An isoleucine near the start of a helix offers a nonpolar foothold, among arginines, histidines and small polar residues, on the bacillithiol system redox-active protein YtxJ from a Flavobacteriales bacterium. The binder aimed at this site is a helical minibinder of 76 residues. All structures and binding effects described here are computed, and none has been measured.

Target sequence: MKWIALKNISDLDKIKDDSKYNPQFIFKHSTRCSISNIVMSRFESTYDLSSLSVYFLDLLNYRDLSNKIAYDFQVKHESPQLLVIHNRICNLHSSHTNINQLNLLD

Starting binder sequence: SRKERLMAYMLEQFERIQRLMDQGPSVSGEAQELFSLLRVALESFISGESDDEFELEDAFDSFLSLFQQLAEAINQ

A model of the two together, with the target as the first chain:
């Protein structure tokens, strides 16, 4: 799995634009949170998304961007949180340990 | 402090649900896994050095999510 750092609004604009062609994944992650680290590690080992764009957002450094994502996609902020963006909207979101129980084969 | 108040609440709830699990005749593998994660969340909160309100709130919300899932698993 190849993680792409989401650091600024232009990255987010690219995600929205690219989502017209392929689903885009945003993983909100806190590097100091043991649960967030566990969930992220399980996500990496469970799903093969190597052909897709998978972004991580470092919540320690990019809180304003996290809030913008919550506003733009109308999804309440949680941590950790996965958002799947298609056609510029969030069509799937999951938080905490529920992320590891998703069926992404569909 | 806010962290101390949140920690006191989390400890109280953790002890309550631990007691419930100890008194029950059987605990599913799912409930045992959720309890293990709940303990990790609590210990990380206690040992964390964050003074950032955003991180405290996120960590507290993660604990509450695990607590709710565990409570549901116990009642199943």
């Amino acid at each position: 799995m190849k993680w792409i750092a989401l650091k600024n609004i232009s990255d987010l604009d690219k995600i929205k634009d690219d989502s017209k062609y392929n689903p885009q994944f945003i993983f909100k992650h806190s590097t100091r949170c043991s649960i967030s680290n566990i969930v992220m590690s399980r996500f990496e080992s469970t799903y093969d998304l190597s052909s897709l764009s998978v972004y991580f957002l470092d919540l320690l450094n990019y809180r304003d961007l996290s809030n913008k994502i919550a506003y733009d996609f109308q999804v309440k902020h949680e941590s950790p949180q996965l958002l799947v963006i298609h056609n510029r909207i969030c069509n799937l979101h999951s938080s905490h340990t529920n992320i590891n129980q998703l069926n992404l084969l569909d | 402090s806010r962290k101390e108040r949140l920690m006191a609440y989390m400890l109280e709830q953790f002890e309550r649900i631990q007691r419930l699990m100890d008194q029950g005749p059987s605990v599913s593998g799912e409930a045992q896994e959720l309890f293990s994660l709940l303990r990790v969340a609590l210990e990380s909160f206690i040992s964390g050095e964050s003074d950032d309100e955003f991180e405290l709130e996120d960590a507290f919300d993660s604990f509450l999510s695990l607590f709710q899932q565990l409570a549901e698993a116990i009642n199943q």

That isoleucine is the target's Ile35. The starting binder surrounds it with Leu37, Val40 and Ala41 from its second helix and Leu66 from its third, while salt bridges and hydrogen bonds lie around this patch. Each mutant is made from the current lead, the best design so far, and is compared with it.

Is L37Y likely to hurt the interaction with the target?

Result: Yes, it is predicted to hurt. Leu37, in the binder's second helix, rests against the target's Ile35 and Ile38. With tyrosine there, the model cannot place the binder with confidence, so the new contacts are unknown. A larger, rigid ring with a polar tip may fit these aliphatic side chains less well than leucine does.

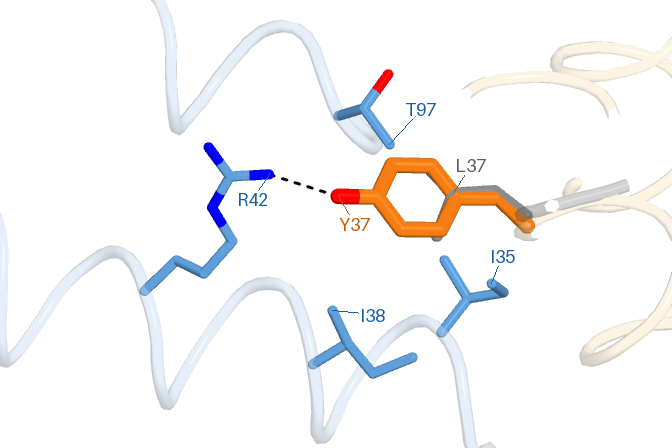
The L37Y change near the target's Ile35, Ile38 and Arg42, with the old side chain in gray, the new one in orange and target residues in blue. Each close-up shows one of several predicted models, with close polar atoms joined by dashes; the text follows the consensus of the predictions, so the two can differ.

Is the F54Y mutant likely to gain or lose affinity for the target?

Result: Probably neither, as predicted affinity holds. Phe54, in the binder's third helix, lies against the target's Arg63, and tyrosine does the same. The shared aromatic ring seems to be what this contact uses, with the added hydroxyl bringing no evident benefit. The current lead keeps phenylalanine.

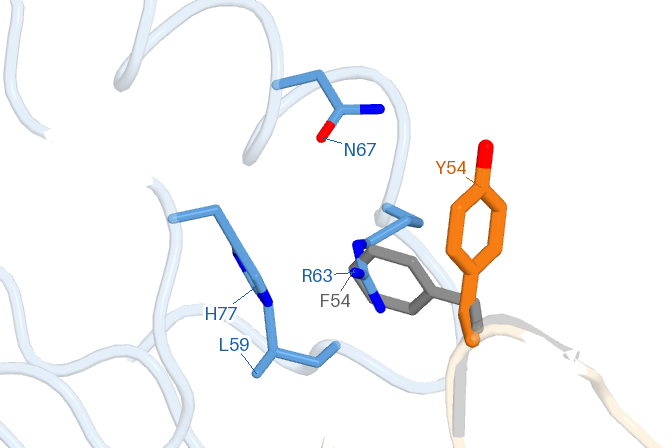
The F54Y change with the target's Leu59, Arg63, Asn67 and His77.

Does D52W+Q69H leave binding unchanged?

Result: No, predicted binding goes down. The binder's Asp52 sits in a loop with no lasting hold on the target, while Gln69 in the third helix hydrogen-bonds to the target's Thr97. The mutant yields no reliable model of the complex. Histidine may fail to replace that bond, or a bulky tryptophan may disturb the loop, but the two effects cannot be separated. Both changes are dropped.

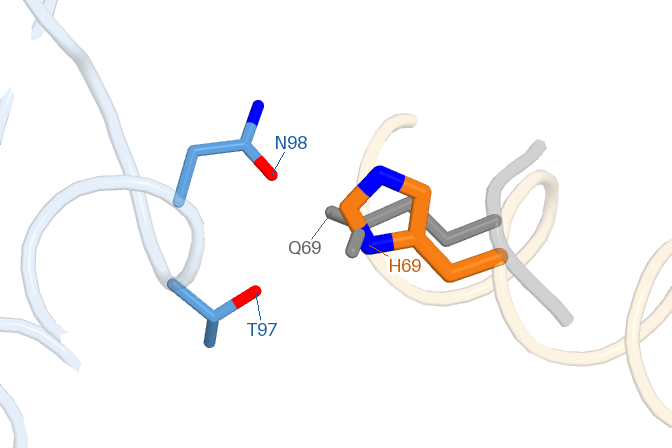
The Q69H change beside the target's Thr97 and Asn98.

Is the E55K mutant predicted to be the better binder here?

Result: No, it is predicted to be far worse. Glu55, in the binder's third helix, forms a salt bridge with the target's Arg32 and leans on Leu60. With lysine, no dependable binding arrangement emerges. Reversing the charge probably turns attraction into repulsion, since the target presents both Arg32 and Arg63 nearby.

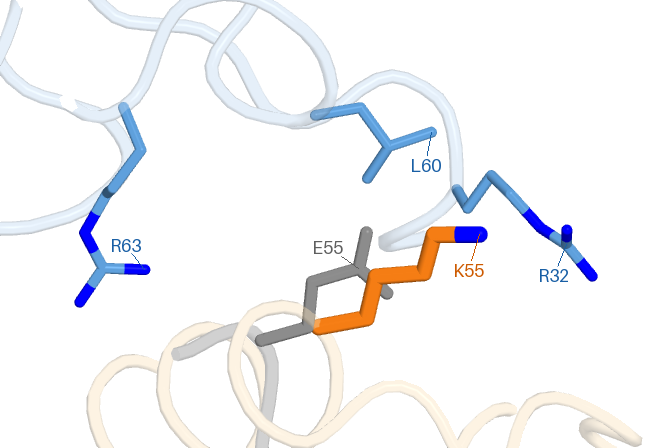
The E55K change with the target's Arg32, Leu60 and Arg63.

Would D58Q be expected to weaken the interaction?

Result: Yes, the predicted loss is large. One helical turn along from Glu55, the binder's Asp58 hydrogen-bonds to the target's His77 and sits against Ser79. The glutamine mutant cannot be positioned reliably on the target. Glutamine is both longer and uncharged, so the loss could reflect a poor fit against this target loop, the missing negative charge, or both.

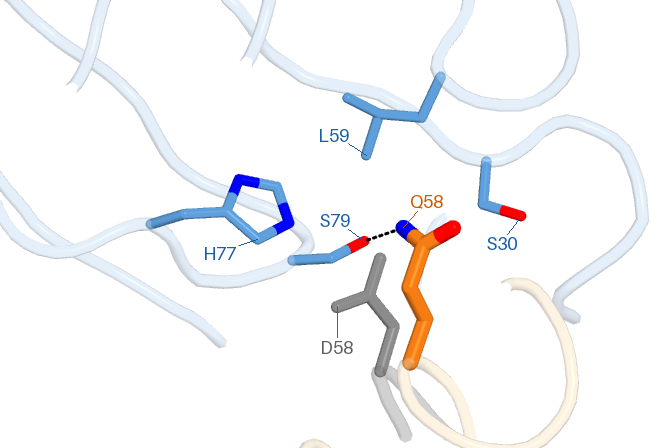
The D58Q change among the target's Ser30, Leu59, His77 and Ser79.

Should the S44E mutant gain affinity or lose it?

Result: It is predicted to gain a great deal. Ser44, in the binder's second helix, hydrogen-bonds to the target's Ser34. Glutamate keeps a bond to that serine, adds one to its backbone, and nestles against both Cys33 and Ser34.

Ser34 lies at the beginning of a target helix, where backbone NH groups typically lack partners and a negative charge is welcome. The longer glutamate probably reaches in to cap that helix. This mutant becomes the current lead.

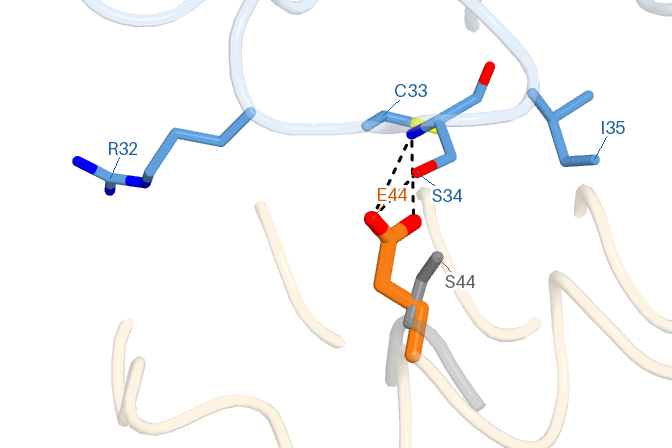
The S44E change next to the target's Arg32, Cys33, Ser34 and Ile35.

Does binding stay the same with S65E+L66F?

Result: No, predicted binding falls sharply. In the binder's third helix, Ser65 lies against the target's His96 and Leu66 against Ile35. After the double change, the model no longer settles on a trustworthy complex. Both new side chains are larger and may crowd the interface, and the glutamate could also be repelled by the target's Glu78. Neither change can be blamed individually, and neither is kept.

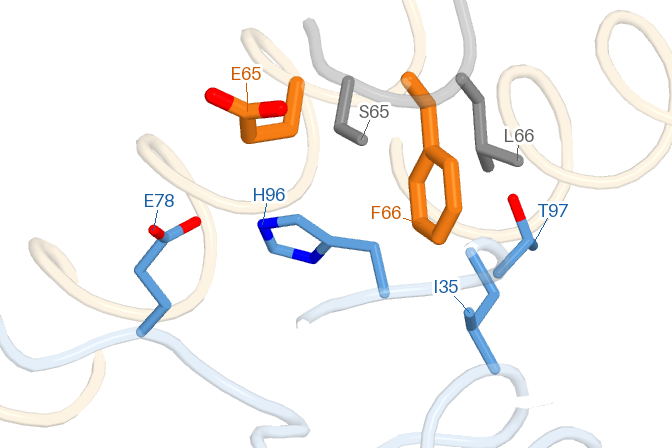
The S65E+L66F changes with the target's Ile35, Glu78, His96 and Thr97.

Is D61N predicted to make a better binder?

Result: No, the two are predicted to be comparable. Asp61, in the binder's third helix, only grazes the target's His96, as does asparagine. Losing the charge while keeping a similar size and a polar character appears to cost nothing. The current lead retains aspartate.

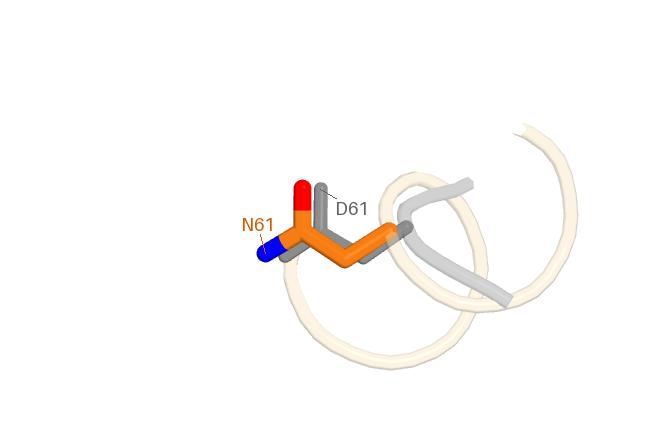
The D61N change, with no target residue near enough to be drawn.

Is E30R likely to harm binding?

Result: No, the predicted interaction stays about the same. Position 30, in the binder's second helix, makes no persistent contact with the target as either glutamate or arginine. That probably explains why a charge reversal is tolerated here, unlike at position 55. The change is not adopted.

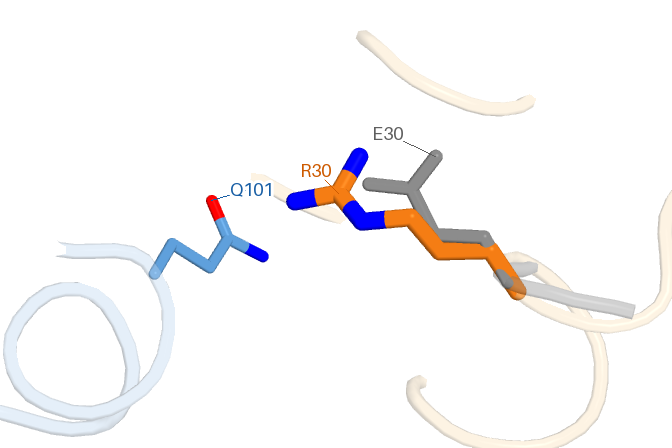
The E30R change and the target's Gln101.

Which way is affinity likely to move in the Q69N mutant?

Result: Upward, with a clear predicted gain. The binder's Gln69 hydrogen-bonds to the target's Thr97, whereas asparagine bonds to both Thr97 and Asn98. The same amide on a shorter arm seems better placed for this polar pair, and has less flexibility to give up on binding.

Elsewhere, a salt bridge that the current lead makes between its Asp52 and the target's Arg63 disappears, yet the mutant still comes out ahead. It takes over as the current lead, carrying S44E+Q69N.

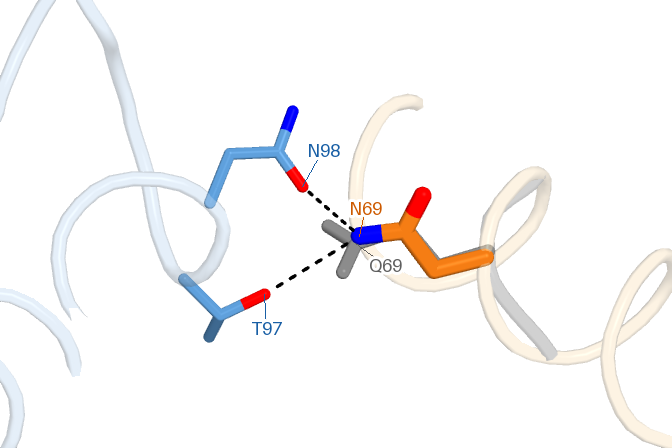
The Q69N change beside the target's Thr97 and Asn98.

Does V40I leave binding where it is?

Result: Yes, predicted binding is essentially unchanged. In the current lead, Val40 of the second helix only brushes the target's Ser34 and Ile35, and isoleucine gets no firmer grip. Its extra carbon apparently finds no useful surface to cover, so valine stays.

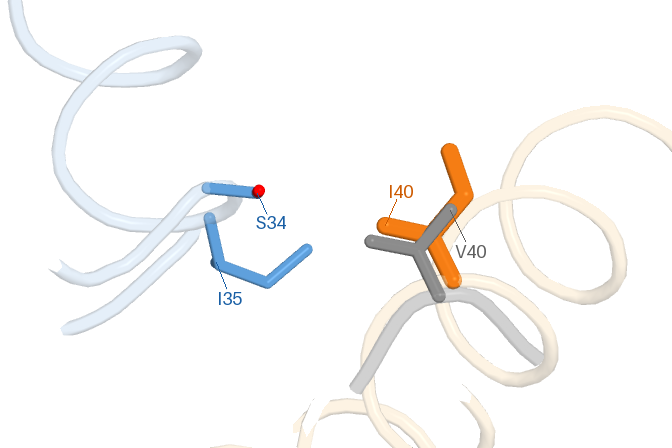
The V40I change near the target's Ser34 and Ile35.

Is the E55D mutant predicted to outperform the current lead?

Result: No, it is predicted to be worse. The binder's Glu55 pairs with the target's Arg32, but aspartate forms its salt bridge with Arg63 instead. The shorter side chain presumably cannot reach Arg32 well, and the new partner does not make up for it. The setback is smaller than with lysine, suggesting that both charge and reach matter. Glutamate remains.

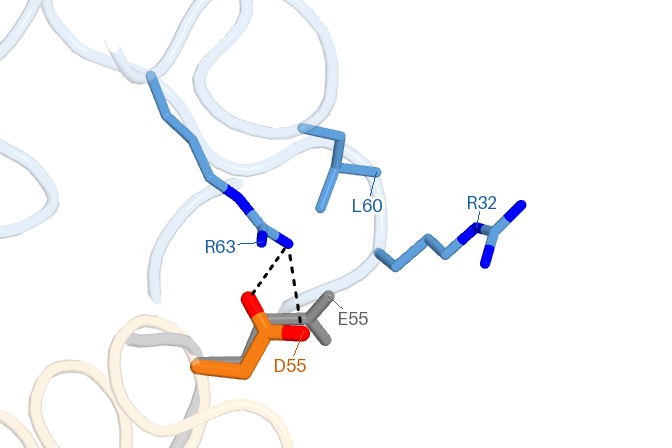
The E55D change with the target's Arg32, Leu60 and Arg63.

Is D61V likely to hurt the interaction?

Result: Yes, predicted binding is weaker. Valine at binder position 61 skims the target's His96 just as aspartate does, so the contacts do not explain the loss. Since asparagine is tolerated, one possibility is that this spot prefers a polar side chain to a branched, nonpolar one. The change is left out.

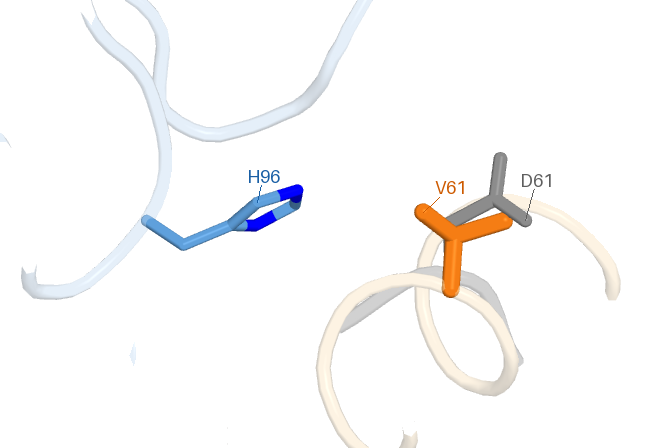
The D61V change and the target's His96.

Is the E33D+S62V mutant likely to gain or lose affinity?

Result: It is predicted to gain. At position 33 in the binder's second helix, aspartate preserves the salt bridge that glutamate makes with the target's Arg42. In the third helix, Ser62 has only slight contact with the target's Ile35, Ser79 and His96, while valine packs against Ile35 and His96.

Other binder residues pick up contacts too: Leu37 meets the target's Ile38, Ser65 hydrogen-bonds to His96, and Leu66 settles against Thr97. Better nonpolar filling around Ile35 is a plausible cause, but neither change is tested alone, so the credit belongs to the pair. Both join S44E+Q69N in the current lead.

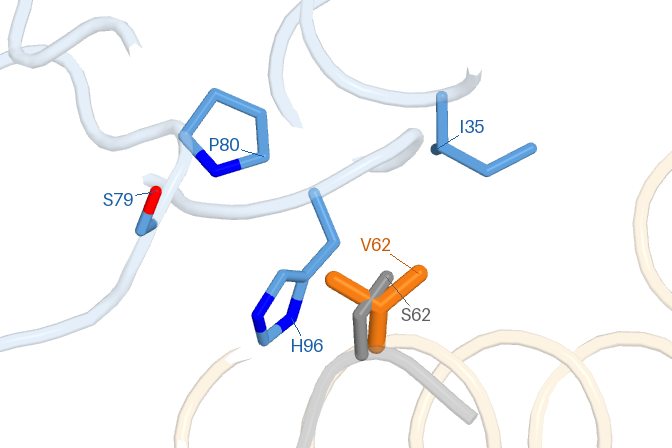
The S62V change among the target's Ile35, Ser79, Pro80 and His96.

Is binding unaffected by E43T?

Result: Yes, the prediction is much the same. Although it neighbors Glu44 in the binder's second helix, position 43 does not engage the target consistently with either side chain. Adjacent residues in a helix point in different directions, which probably accounts for the indifference. The current lead keeps Glu43.

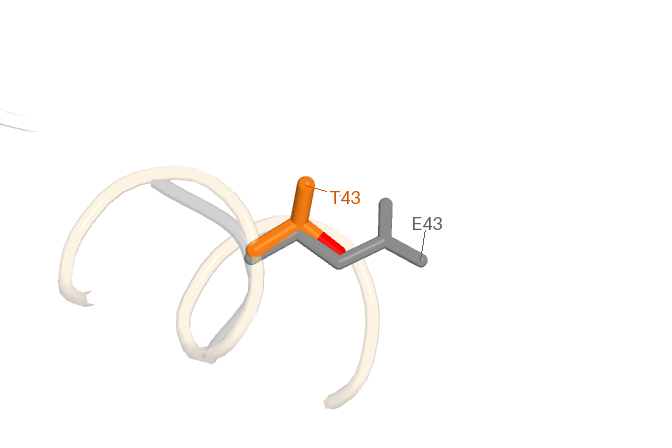
The E43T change, with no target residue close enough to appear.

Is E55Q+V62N predicted to be the better binder?

Result: No, it is predicted to be much worse. Glutamine at binder position 55 gives up the salt bridge with the target's Arg32 and makes only glancing contact with Leu60 and Arg63. Asparagine at position 62 still lies against Ile35, and replaces valine's packing on His96 with hydrogen bonds to His96 and the backbone of Ser79. The binder's Ala41 gains contact with the target's Ile35, and Phe54 with His77, but Ser65 loses its bond to His96.

The new contacts evidently do not compensate. Losing the Arg32 bridge fits the other results at position 55, though burying a polar amide beside Ile35 may also cost something. Neither change is carried forward.

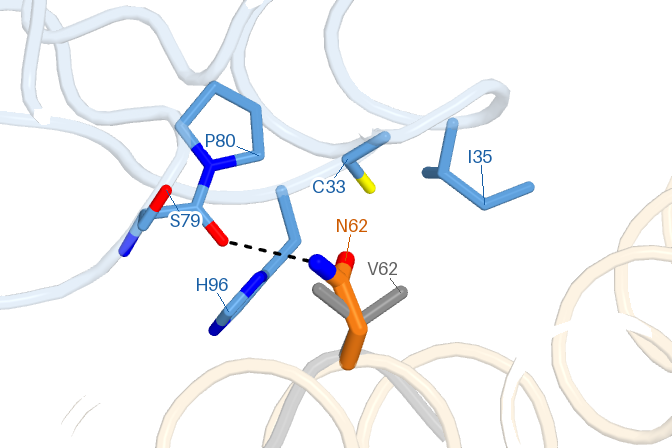
The V62N change with the target's Cys33, Ile35, Ser79, Pro80 and His96.

The best design overall carries E33D+S44E+S62V+Q69N. It is predicted to bind far better than the starting binder, and its interface is modelled with confidence.

Final binder sequence: SRKERLMAYMLEQFERIQRLMDQGPSVSGEAQDLFSLLRVALEEFISGESDDEFELEDAFDVFLSLFQNLAEAINQ

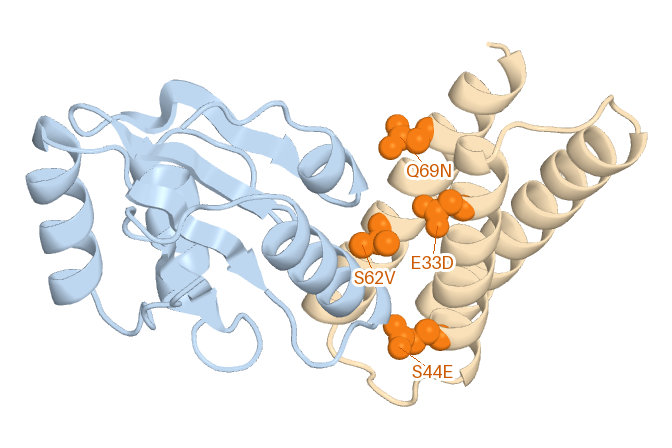
The whole final complex, with the target in pale blue, the binder in pale orange and the side chains that differ from the start as orange spheres.

For this target, the predictions favor a compact aliphatic patch over Ile35, supplied by the binder's Leu37, Val40, Val62 and Leu66, with Leu37 also covering Ile38. Around it they favor well-placed acids: Glu44 at the helix start by the target's Ser34, Glu55 reaching Arg32, Asp58 meeting His77 and Arg63, and an acid at position 33 facing Arg42. The binder's Asn69 suits the target's Thr97 and Asn98, its small Ser65 fits against His96, and either phenylalanine or tyrosine at position 54 can lie on Arg63.

The predictions argue against shortening Glu55 or reversing its charge, replacing Asp58 with glutamine, and putting tyrosine at position 37 or valine at 61. Enlarging positions 65 and 66 together, combining D52W with Q69H, and placing neutral amides at both 55 and 62 are also disfavored, though only as pairs. Positions 30 and 43 appear to offer little, so attention is better spent on the charge, reach and fit of the side chains that face the target.